Biochemist: An arginine stands out in a loop of this site, close to a run of leucines. The target is a phage tail protein from Sphingomonadaceae, possibly just one domain of it.

Target sequence: MTDATTIDLRTVTLDTPVMRGEQTIASLQVRKPHGGELRGLSLSALLNLEYVALETLLTRVTIPPLIKQEVASLDPSDLIQLGSEIMDFLLPKAAKEALSPNG

Starting design, an 82-residue minibinder: MSERTRENLRENKMQRRMLRRFYRWLRENGMSFKDYVRMIVGEDGEESPEELEARAEADAKEFEEMMEAVEEIDEEEERRAA

Modelled complex:
């Protein structure tokens, strides 16, 4: 049985839940992308929170996986929050610690 | 760099702070953004060294443009606050 704690996950509570038929997705998890999943994506575009880059990556790393149409309907604040979690995975720990609220 | 992207940078102070600290971290570690791209995207063995270099170079150019915009926006805010 694989230990789930070996996968770095970030939980994001959505300000505007995603409606998927009978399901309401009020929160979702973002996992750390593997290098292969970044293939074809611009790292600078992701760091700049550019929509097309975020859309592509979010369909790959969200749990449950969002589809592009769902990403397109995200509340802007939720999109930015998800992008921030991706940036957090992509930046070195030292840069992230410098941005902690205690600074 | 698009006007929409620049507007997003202007509106997101936390993003700009994160980017500035990351840029400083690169310099403190003697690492270029190209080096960082290679490290993160790295060693699947699926890209030739030349292909990875071309990609990292393109990303680095976009990153430098972004950081120039970040600096300009920060200066604008500083002058408005004065």
């Amino acid at each position: 049985m694989t230990d789930a704690t070996t996968i770095d996950l970030r939980t994001v509570t959505l300000d505007t839940p995603v409606m998927r038929g009978e399901q309401t997705i009020a929160s979702l998890q973002v996992r750390k992308p593997h290098g292969g999943e970044l293939r074809g994506l611009s790292l600078s575009a992701l760091l700049n929170l550019e929509y097309v880059a975020l859309e592509t990556l979010l369909t790959r790393v969200t749990i449950p996986p969002l589809i592009k149409q769902e990403v397109a309907s995200l509340d802007p604040s939720d999109l930015i929050q998800l992008g921030s979690e991706i940036m957090d995975f992509l930046l070195p720990k030292a840069a992230k610690e410098a941005l902690s609220p205690n600074g | 760099m698009s006007e929409r992207t620049r507007e997003n940078l202007r509106e997101n102070k936390m993003q700009r702070r994160m980017l500035r600290r990351f840029y400083r971290w690169l310099r403190e570690n003697g690492m270029s953004f190209k080096d960082y791209v290679r490290m993160i995207v790295g060693e699947d063995g699926e890209e030739s060294p030349e292909e990875l270099e071309a990609r990292a170079e393109a990303d680095a150019k976009e990153f430098e443009e972004m950081m120039e915009a970040v600096e300009e926006i920060d200066e604008e805010e500083e002058r408005r606050a004065a």

Structural biologist: That is target R39, which forms a salt bridge with binder E46. Binder helices 2 and 3 cover hydrophobic target residues, including L43, L47 and L91, while helix 1 reaches target N48 and helix 4 runs past target S42 and S44. All structures and binding effects here are computed, not measured. Each variant is built on the current lead, initially the starting design, and replaces it only if predicted to bind better.

Biochemist: What is your verdict on T5A with Q15I: a help, a hindrance or neither?

Structural biologist: A predicted help, so both carry forward. In helix 2, Q15 hydrogen-bonds to the backbone of target L47, whereas I15 lies against target N48 and L49. In helix 1, packing on target N48 gives way to a hydrogen bond from the A5 backbone, and binder N8 adds its own. Helix 1 may sit more snugly, though neither mutation can take sole credit.

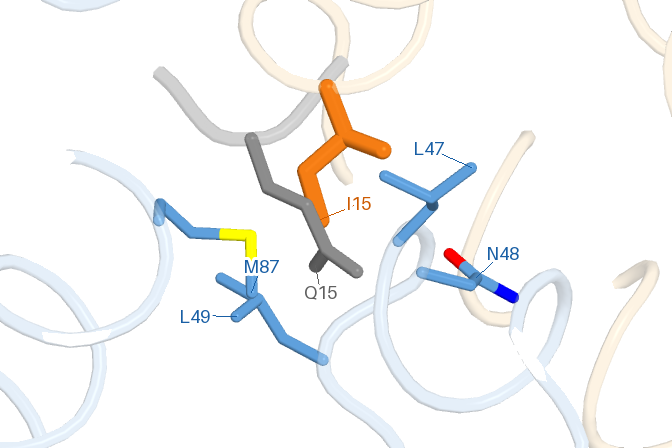
Q15I beside target L47, N48, L49 and M87, with the old side chain gray, the new one orange and target residues blue. Dashes in these pictures mark polar contacts in a single prediction; the text follows the consensus of the predictions, so the two can differ.

Biochemist: Describe the change in predicted affinity from L9I with E46K.

Structural biologist: It falls. Binder I9 only grazes target N48, where leucine packs, and the binder shifts position. Lysine at loop position 46 forfeits the salt bridge to target R39 and brings a like charge, a plausible cost.

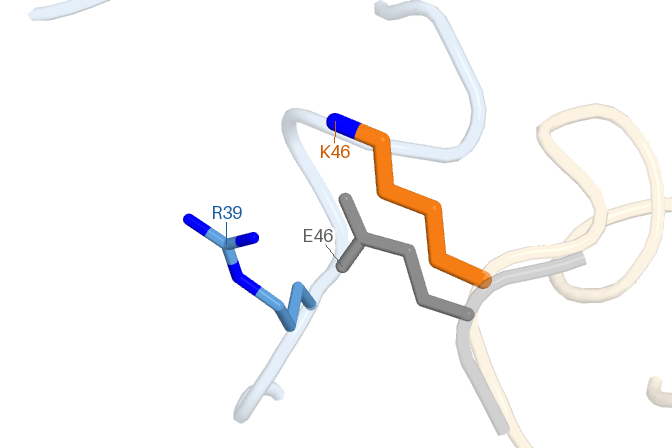
E46K near target R39, with the old binder overlaid on the new pose.

Biochemist: Does L9W with L19S represent an improvement?

Structural biologist: No, a large predicted regression, with no reliable binding arrangement. In the current lead, L9 rests on target N48 and L19 on target L47. Tryptophan may crowd the first spot, and serine may leave the second uncovered.

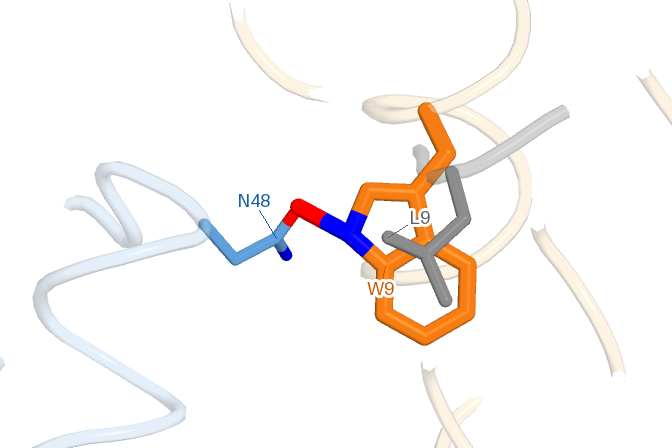
L9W beside target N48.

Biochemist: Does L9V with Y36V weaken or strengthen the association?

Structural biologist: It weakens it in the prediction, and the binder's placement is again uncertain. Both side chains shrink, and valine in helix 3 cannot supply the hydrogen bond from Y36 to the backbone of target L90. Either mutation could be responsible.

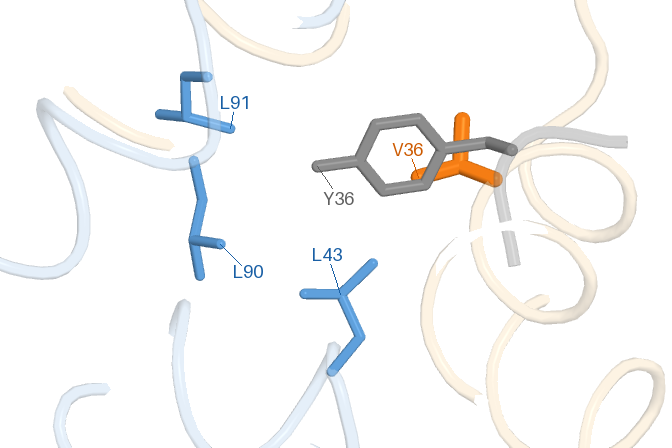
Y36V with target L43, L90 and L91.

Biochemist: Which better describes E47M with R55E: a stronger binder than the current lead, or a weaker one?

Structural biologist: A stronger one, as modelled, and it takes over. Loop residue M47 lies against target R39, which glutamate only brushes. In helix 4, position 55 trades hydrogen bonds to the backbone of target L38 and L41 for one to target G40. Binder E51 also gains a salt bridge to target R39, so a less positive neighborhood may suit that arginine.

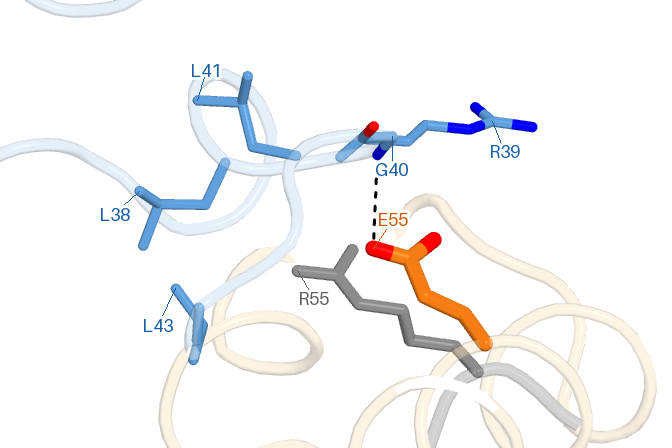
R55E among target L38, R39, G40 and L41.

Biochemist: And L9P with E43S: help, hindrance or neither?

Structural biologist: A predicted hindrance. Binder P9 loses steady contact with the target, and the hydrogen bonds from A5 and N8 to target N48 disappear, perhaps because proline distorts helix 1. Position 43, ending helix 3, only skims target G35 before and after.

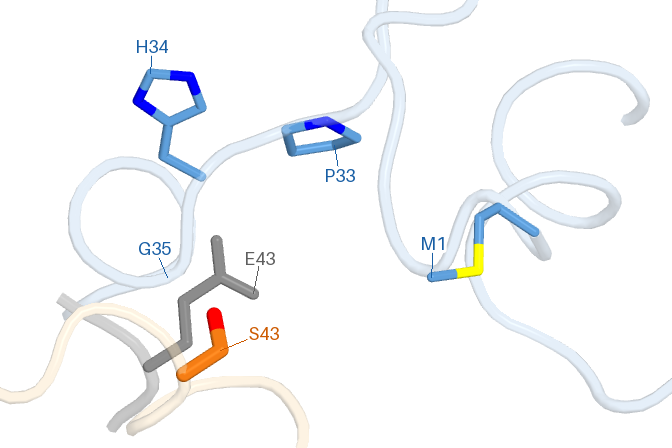
E43S near target P33, H34 and G35.

Biochemist: How does predicted affinity respond to L9S with E62I?

Structural biologist: It holds about steady, so the current lead stays. Serine also lets go of target N48, and the same hydrogen bonds vanish. In helix 4, I62 keeps the packing on target S44 and drops a hydrogen bond to target S42, but removes a negative charge near target E50. A loss and a gain may cancel.

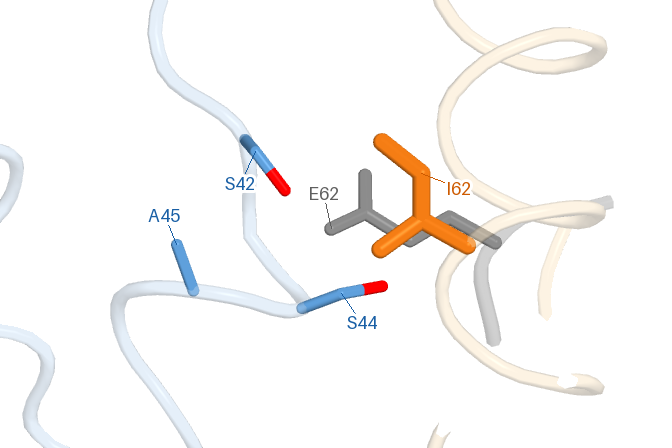
E62I beside target S42, S44 and A45.

Biochemist: Is V41A with E62A an improvement?

Structural biologist: Yes, a predicted improvement, and both are kept. In helix 3, V41 touches target L43, while A41 meets target L38, as binder I40 now does too. Binder A62 hardly reaches target S44, but it removes the charge near target E50, this time with L9 intact. Closer seating and less repulsion are both possible reasons.

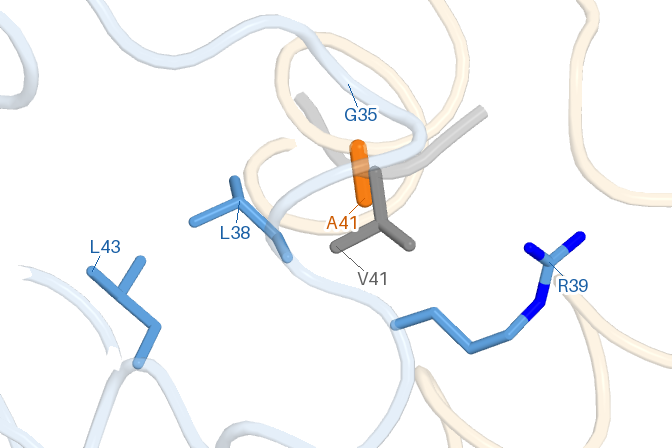
V41A among target G35, L38, R39 and L43.

Biochemist: Does L9F alone weaken or strengthen the association?

Structural biologist: It weakens it greatly in the model. Phenylalanine still packs against target N48, but the hydrogen bonds from binder A5 and N8 are lost. The ring may displace helix 1, although the serine variant loses those bonds without an overall penalty, so they may not be the whole explanation.

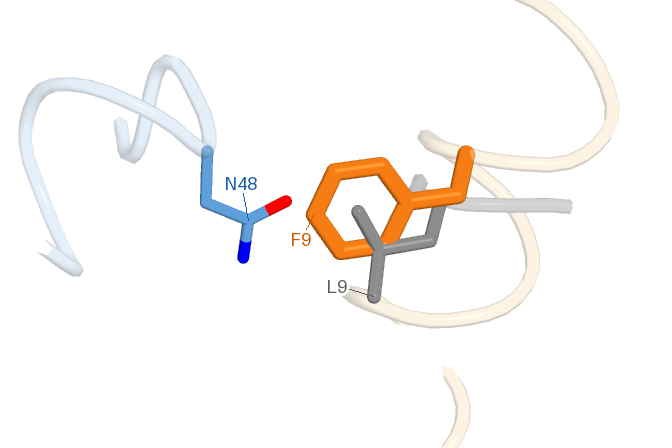
L9F against target N48.

Biochemist: Is I40M a stronger binder than the current lead, or a weaker one?

Structural biologist: A much weaker one, by prediction. From helix 3, I40 spans target L38 and L43. Methionine keeps target L43 but exchanges L38 for L90, and binder Y36 comes off target P92. The compact, branched isoleucine seems to fit better here.

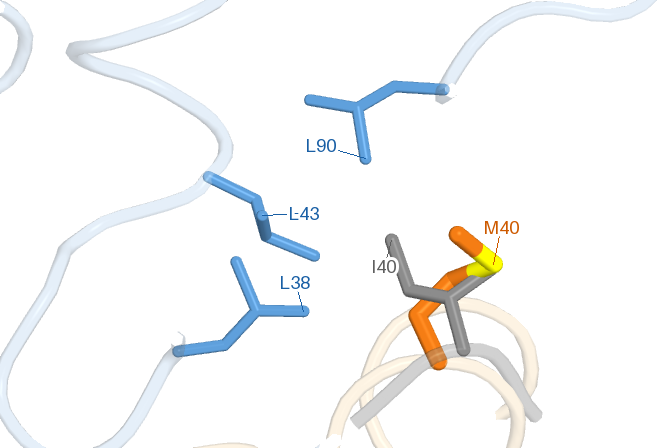
I40M with target L38, L43 and L90.

Biochemist: What is your verdict on W25L with V37I?

Structural biologist: A severe predicted hindrance, leaving no dependable model of the complex. In the current lead, W25 in helix 2 covers target P92 and A94, and V37 in helix 3 touches target L43. Aromatic rings stack well on proline, which leucine cannot mimic, though the larger isoleucine may also be at fault.

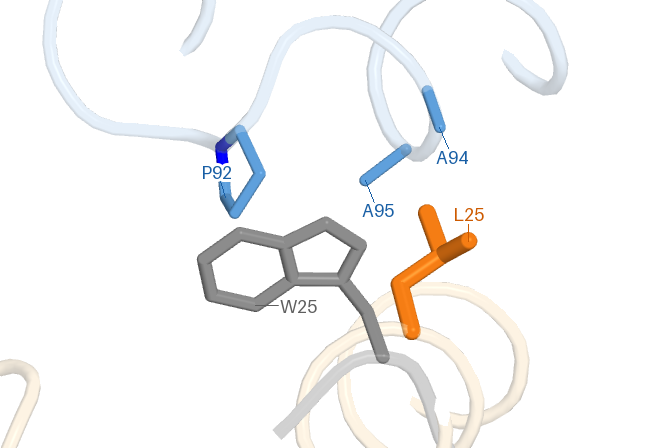
W25L near target P92, A94 and A95.

Biochemist: Describe what I15V with E43N does to predicted affinity.

Structural biologist: It falls sharply. Binder V15 retains target L49 but no longer reaches N48. Binder E43 hydrogen-bonds to the backbone of target G35 in the current lead, and asparagine scarcely touches that residue. Both replacements may simply be too short.

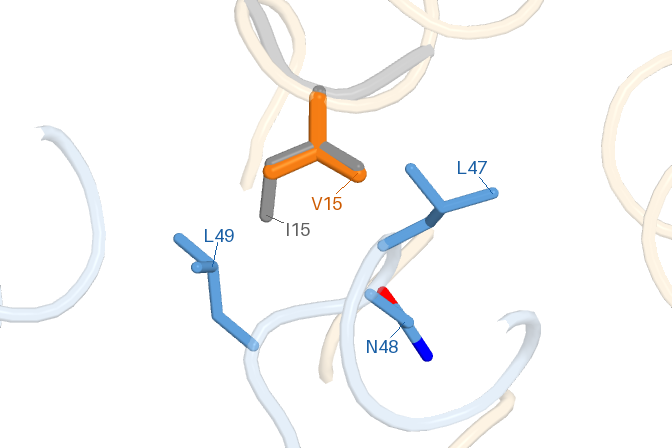
I15V beside target L47, N48 and L49.

Biochemist: Does M18R represent an improvement?

Structural biologist: Yes, in the prediction, and it becomes the current lead. In helix 2, methionine contacts target L47, L91 and L99, while arginine lies along target M87 and L91. Its long hydrocarbon stem can cover such residues while the charged tip stays wet. It forms no salt bridge here, though, and the contacts don't clearly explain the gain.

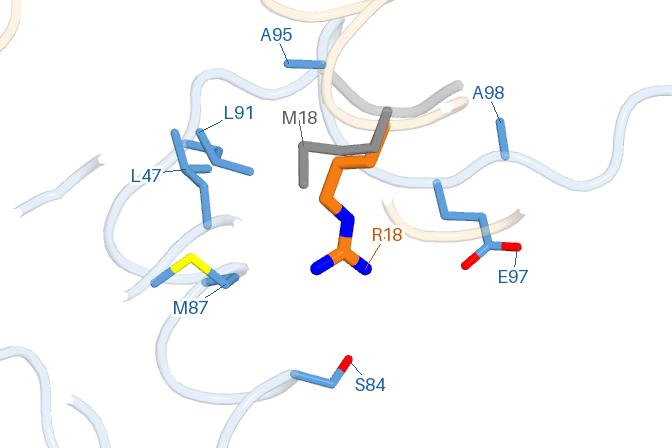
M18R with target L47, M87 and L91.

Biochemist: Does I40Y with E51W weaken or strengthen binding?

Structural biologist: Predicted binding weakens. Binder Y40 touches target K32, G35, L38 and L90 and hydrogen-bonds to the backbone of target P33, but leaves target L43. In helix 4, W51 still leans on target R39, without the salt bridge. The new contacts apparently fail to repay those losses.

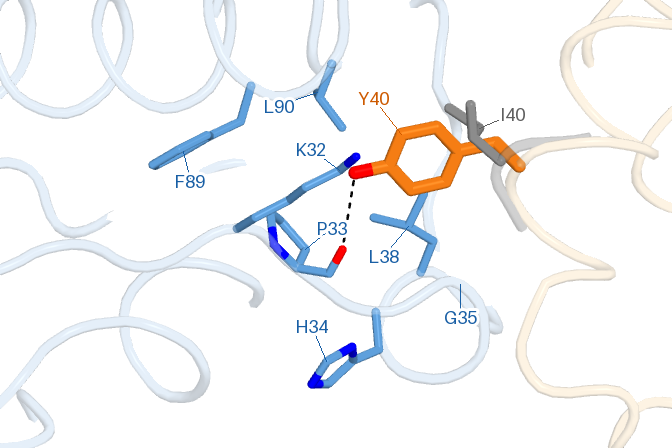
I40Y among target K32, P33, G35, L38 and L90.

Biochemist: Which describes I40M with E55L: stronger than the current lead, or weaker?

Structural biologist: Neither; it is predicted to bind about equally and is not adopted. Binder M40 leaves target L38 and L43 for L90. Binder L55 gives up the packing on target R39 and the hydrogen bond to target G40, only grazing L38 and L41. The contacts don't explain why this costs so little.

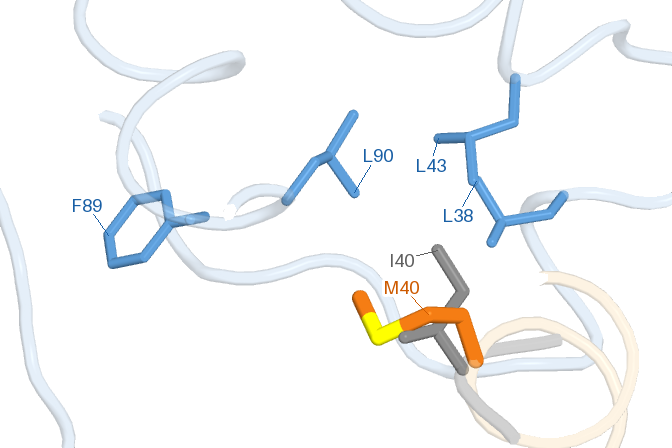
I40M near target L38, L43 and L90.

Biochemist: Is F33T with E55H a help, a hindrance or neither?

Structural biologist: A predicted hindrance. In helix 3, F33 packs against target L43, while threonine makes no lasting contact. Binder H55 only skims target R39 and G40, losing glutamate's hydrogen bond. Since the leucine variant loses that bond with no net cost, I suspect the uncovered target L43, but the pair doesn't establish it.

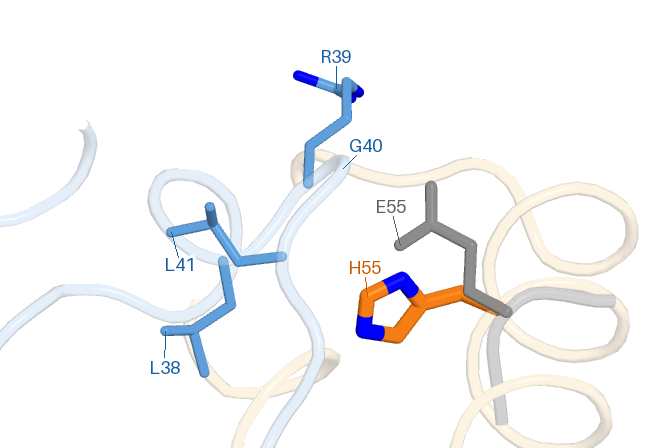
E55H beside target L38, R39, G40 and L41.

Biochemist: What happens to predicted affinity with I40D and F63W?

Structural biologist: It drops steeply, and no trustworthy placement emerges. Aspartate would put a charge where I40 meets target L38 and L43, which is usually costly. In helix 4, F63 rests on target L47 with its backbone bonded to target S44, and tryptophan may be too bulky there.

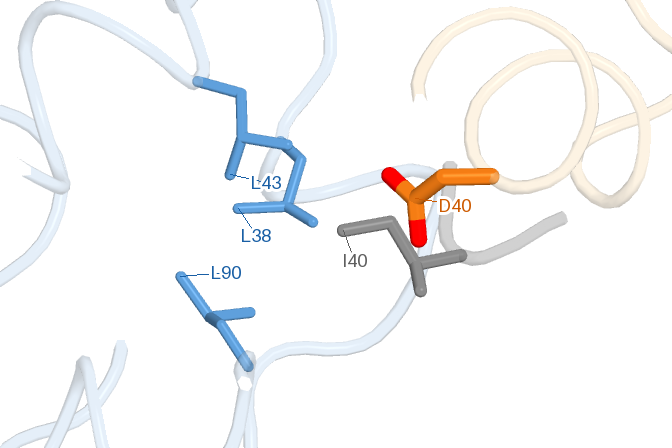
I40D with target L38, L43 and L90.

Biochemist: Is I40M by itself an improvement, now that the current lead carries R18?

Structural biologist: No, a large predicted regression. Methionine again abandons target L38 and L43 for L90, and binder A41 loses target L38 too. The comparison suggests that E55L compensates for M40 when they are paired, though the contacts don't show how.

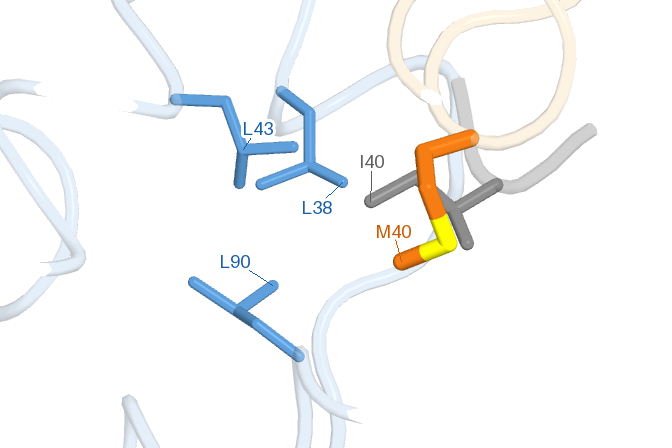
I40M beside target L38, L43 and L90.

Biochemist: Does A41F with E51F weaken or strengthen the association?

Structural biologist: It weakens it, as computed. Binder F41 adds target L41 and L43 to alanine's contact with L38, but binder D59 and F63 lose their backbone hydrogen bonds to target S44. Binder F51 stays against target R39 without a salt bridge. Either added bulk or the missing charge could explain it.

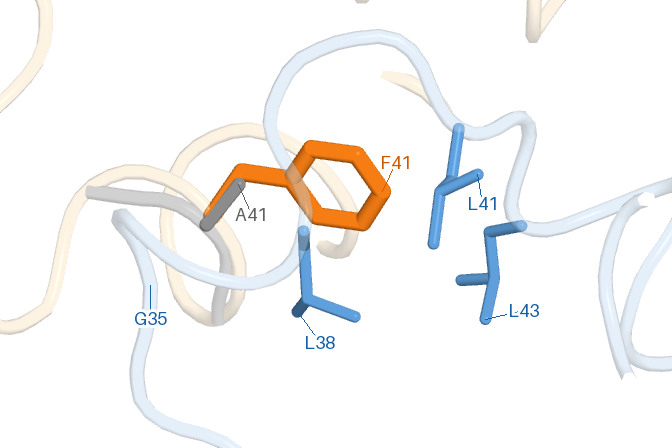
A41F among target G35, L38, L41 and L43.

Biochemist: Which design comes out best overall?

Structural biologist: The one carrying T5A, Q15I, M18R, V41A, E47M, R55E and E62A. It is predicted to bind far better than the start, with a confidently modelled interface.

Final sequence: MSERARENLRENKMIRRRLRRFYRWLRENGMSFKDYVRMIAGEDGEMSPEELEAEAEADAKAFEEMMEAVEEIDEEEERRAA

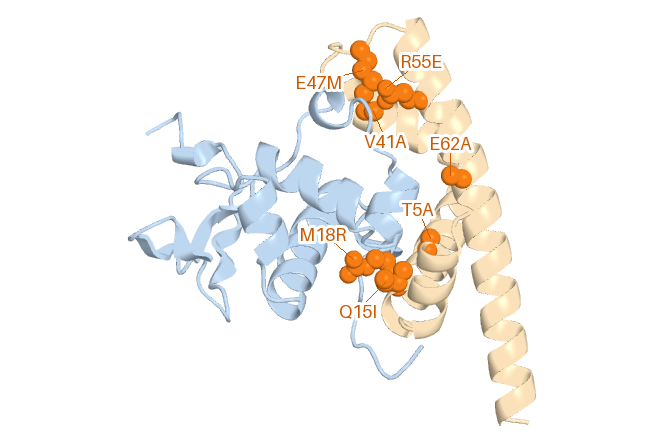
The final complex, with the target pale blue, the binder pale orange and side chains that differ from the start as orange spheres.

Biochemist: So what does this target want from a binder?

Structural biologist: The predictions favor well-fitted hydrophobic side chains over its leucines: binder I40, F33 and V37 on target L43, and L19, F22 and F63 on target L47. Binder W25 and Y36 offer aromatic rings to target P92, and arginine is preferred to methionine at binder position 18. Around target N48, the favored set is binder A5, N8, L9 and I15.

Near target R39, the models favor acidic binder E51 and E55 alongside M47, with a small residue at 41. Binder D59 hydrogen-bonds to target S42 and S44, and an uncharged position 62 avoids repelling target E50.

They argue against phenylalanine at binder position 9 and methionine alone at 40. Less certainly, because those mutations come in pairs, they disfavor lysine at 46, aspartate at 40, large rings at 40, 41 or 51, and loss of the aromatics at 25, 33 or 36. Touching more of the target does not by itself raise predicted affinity.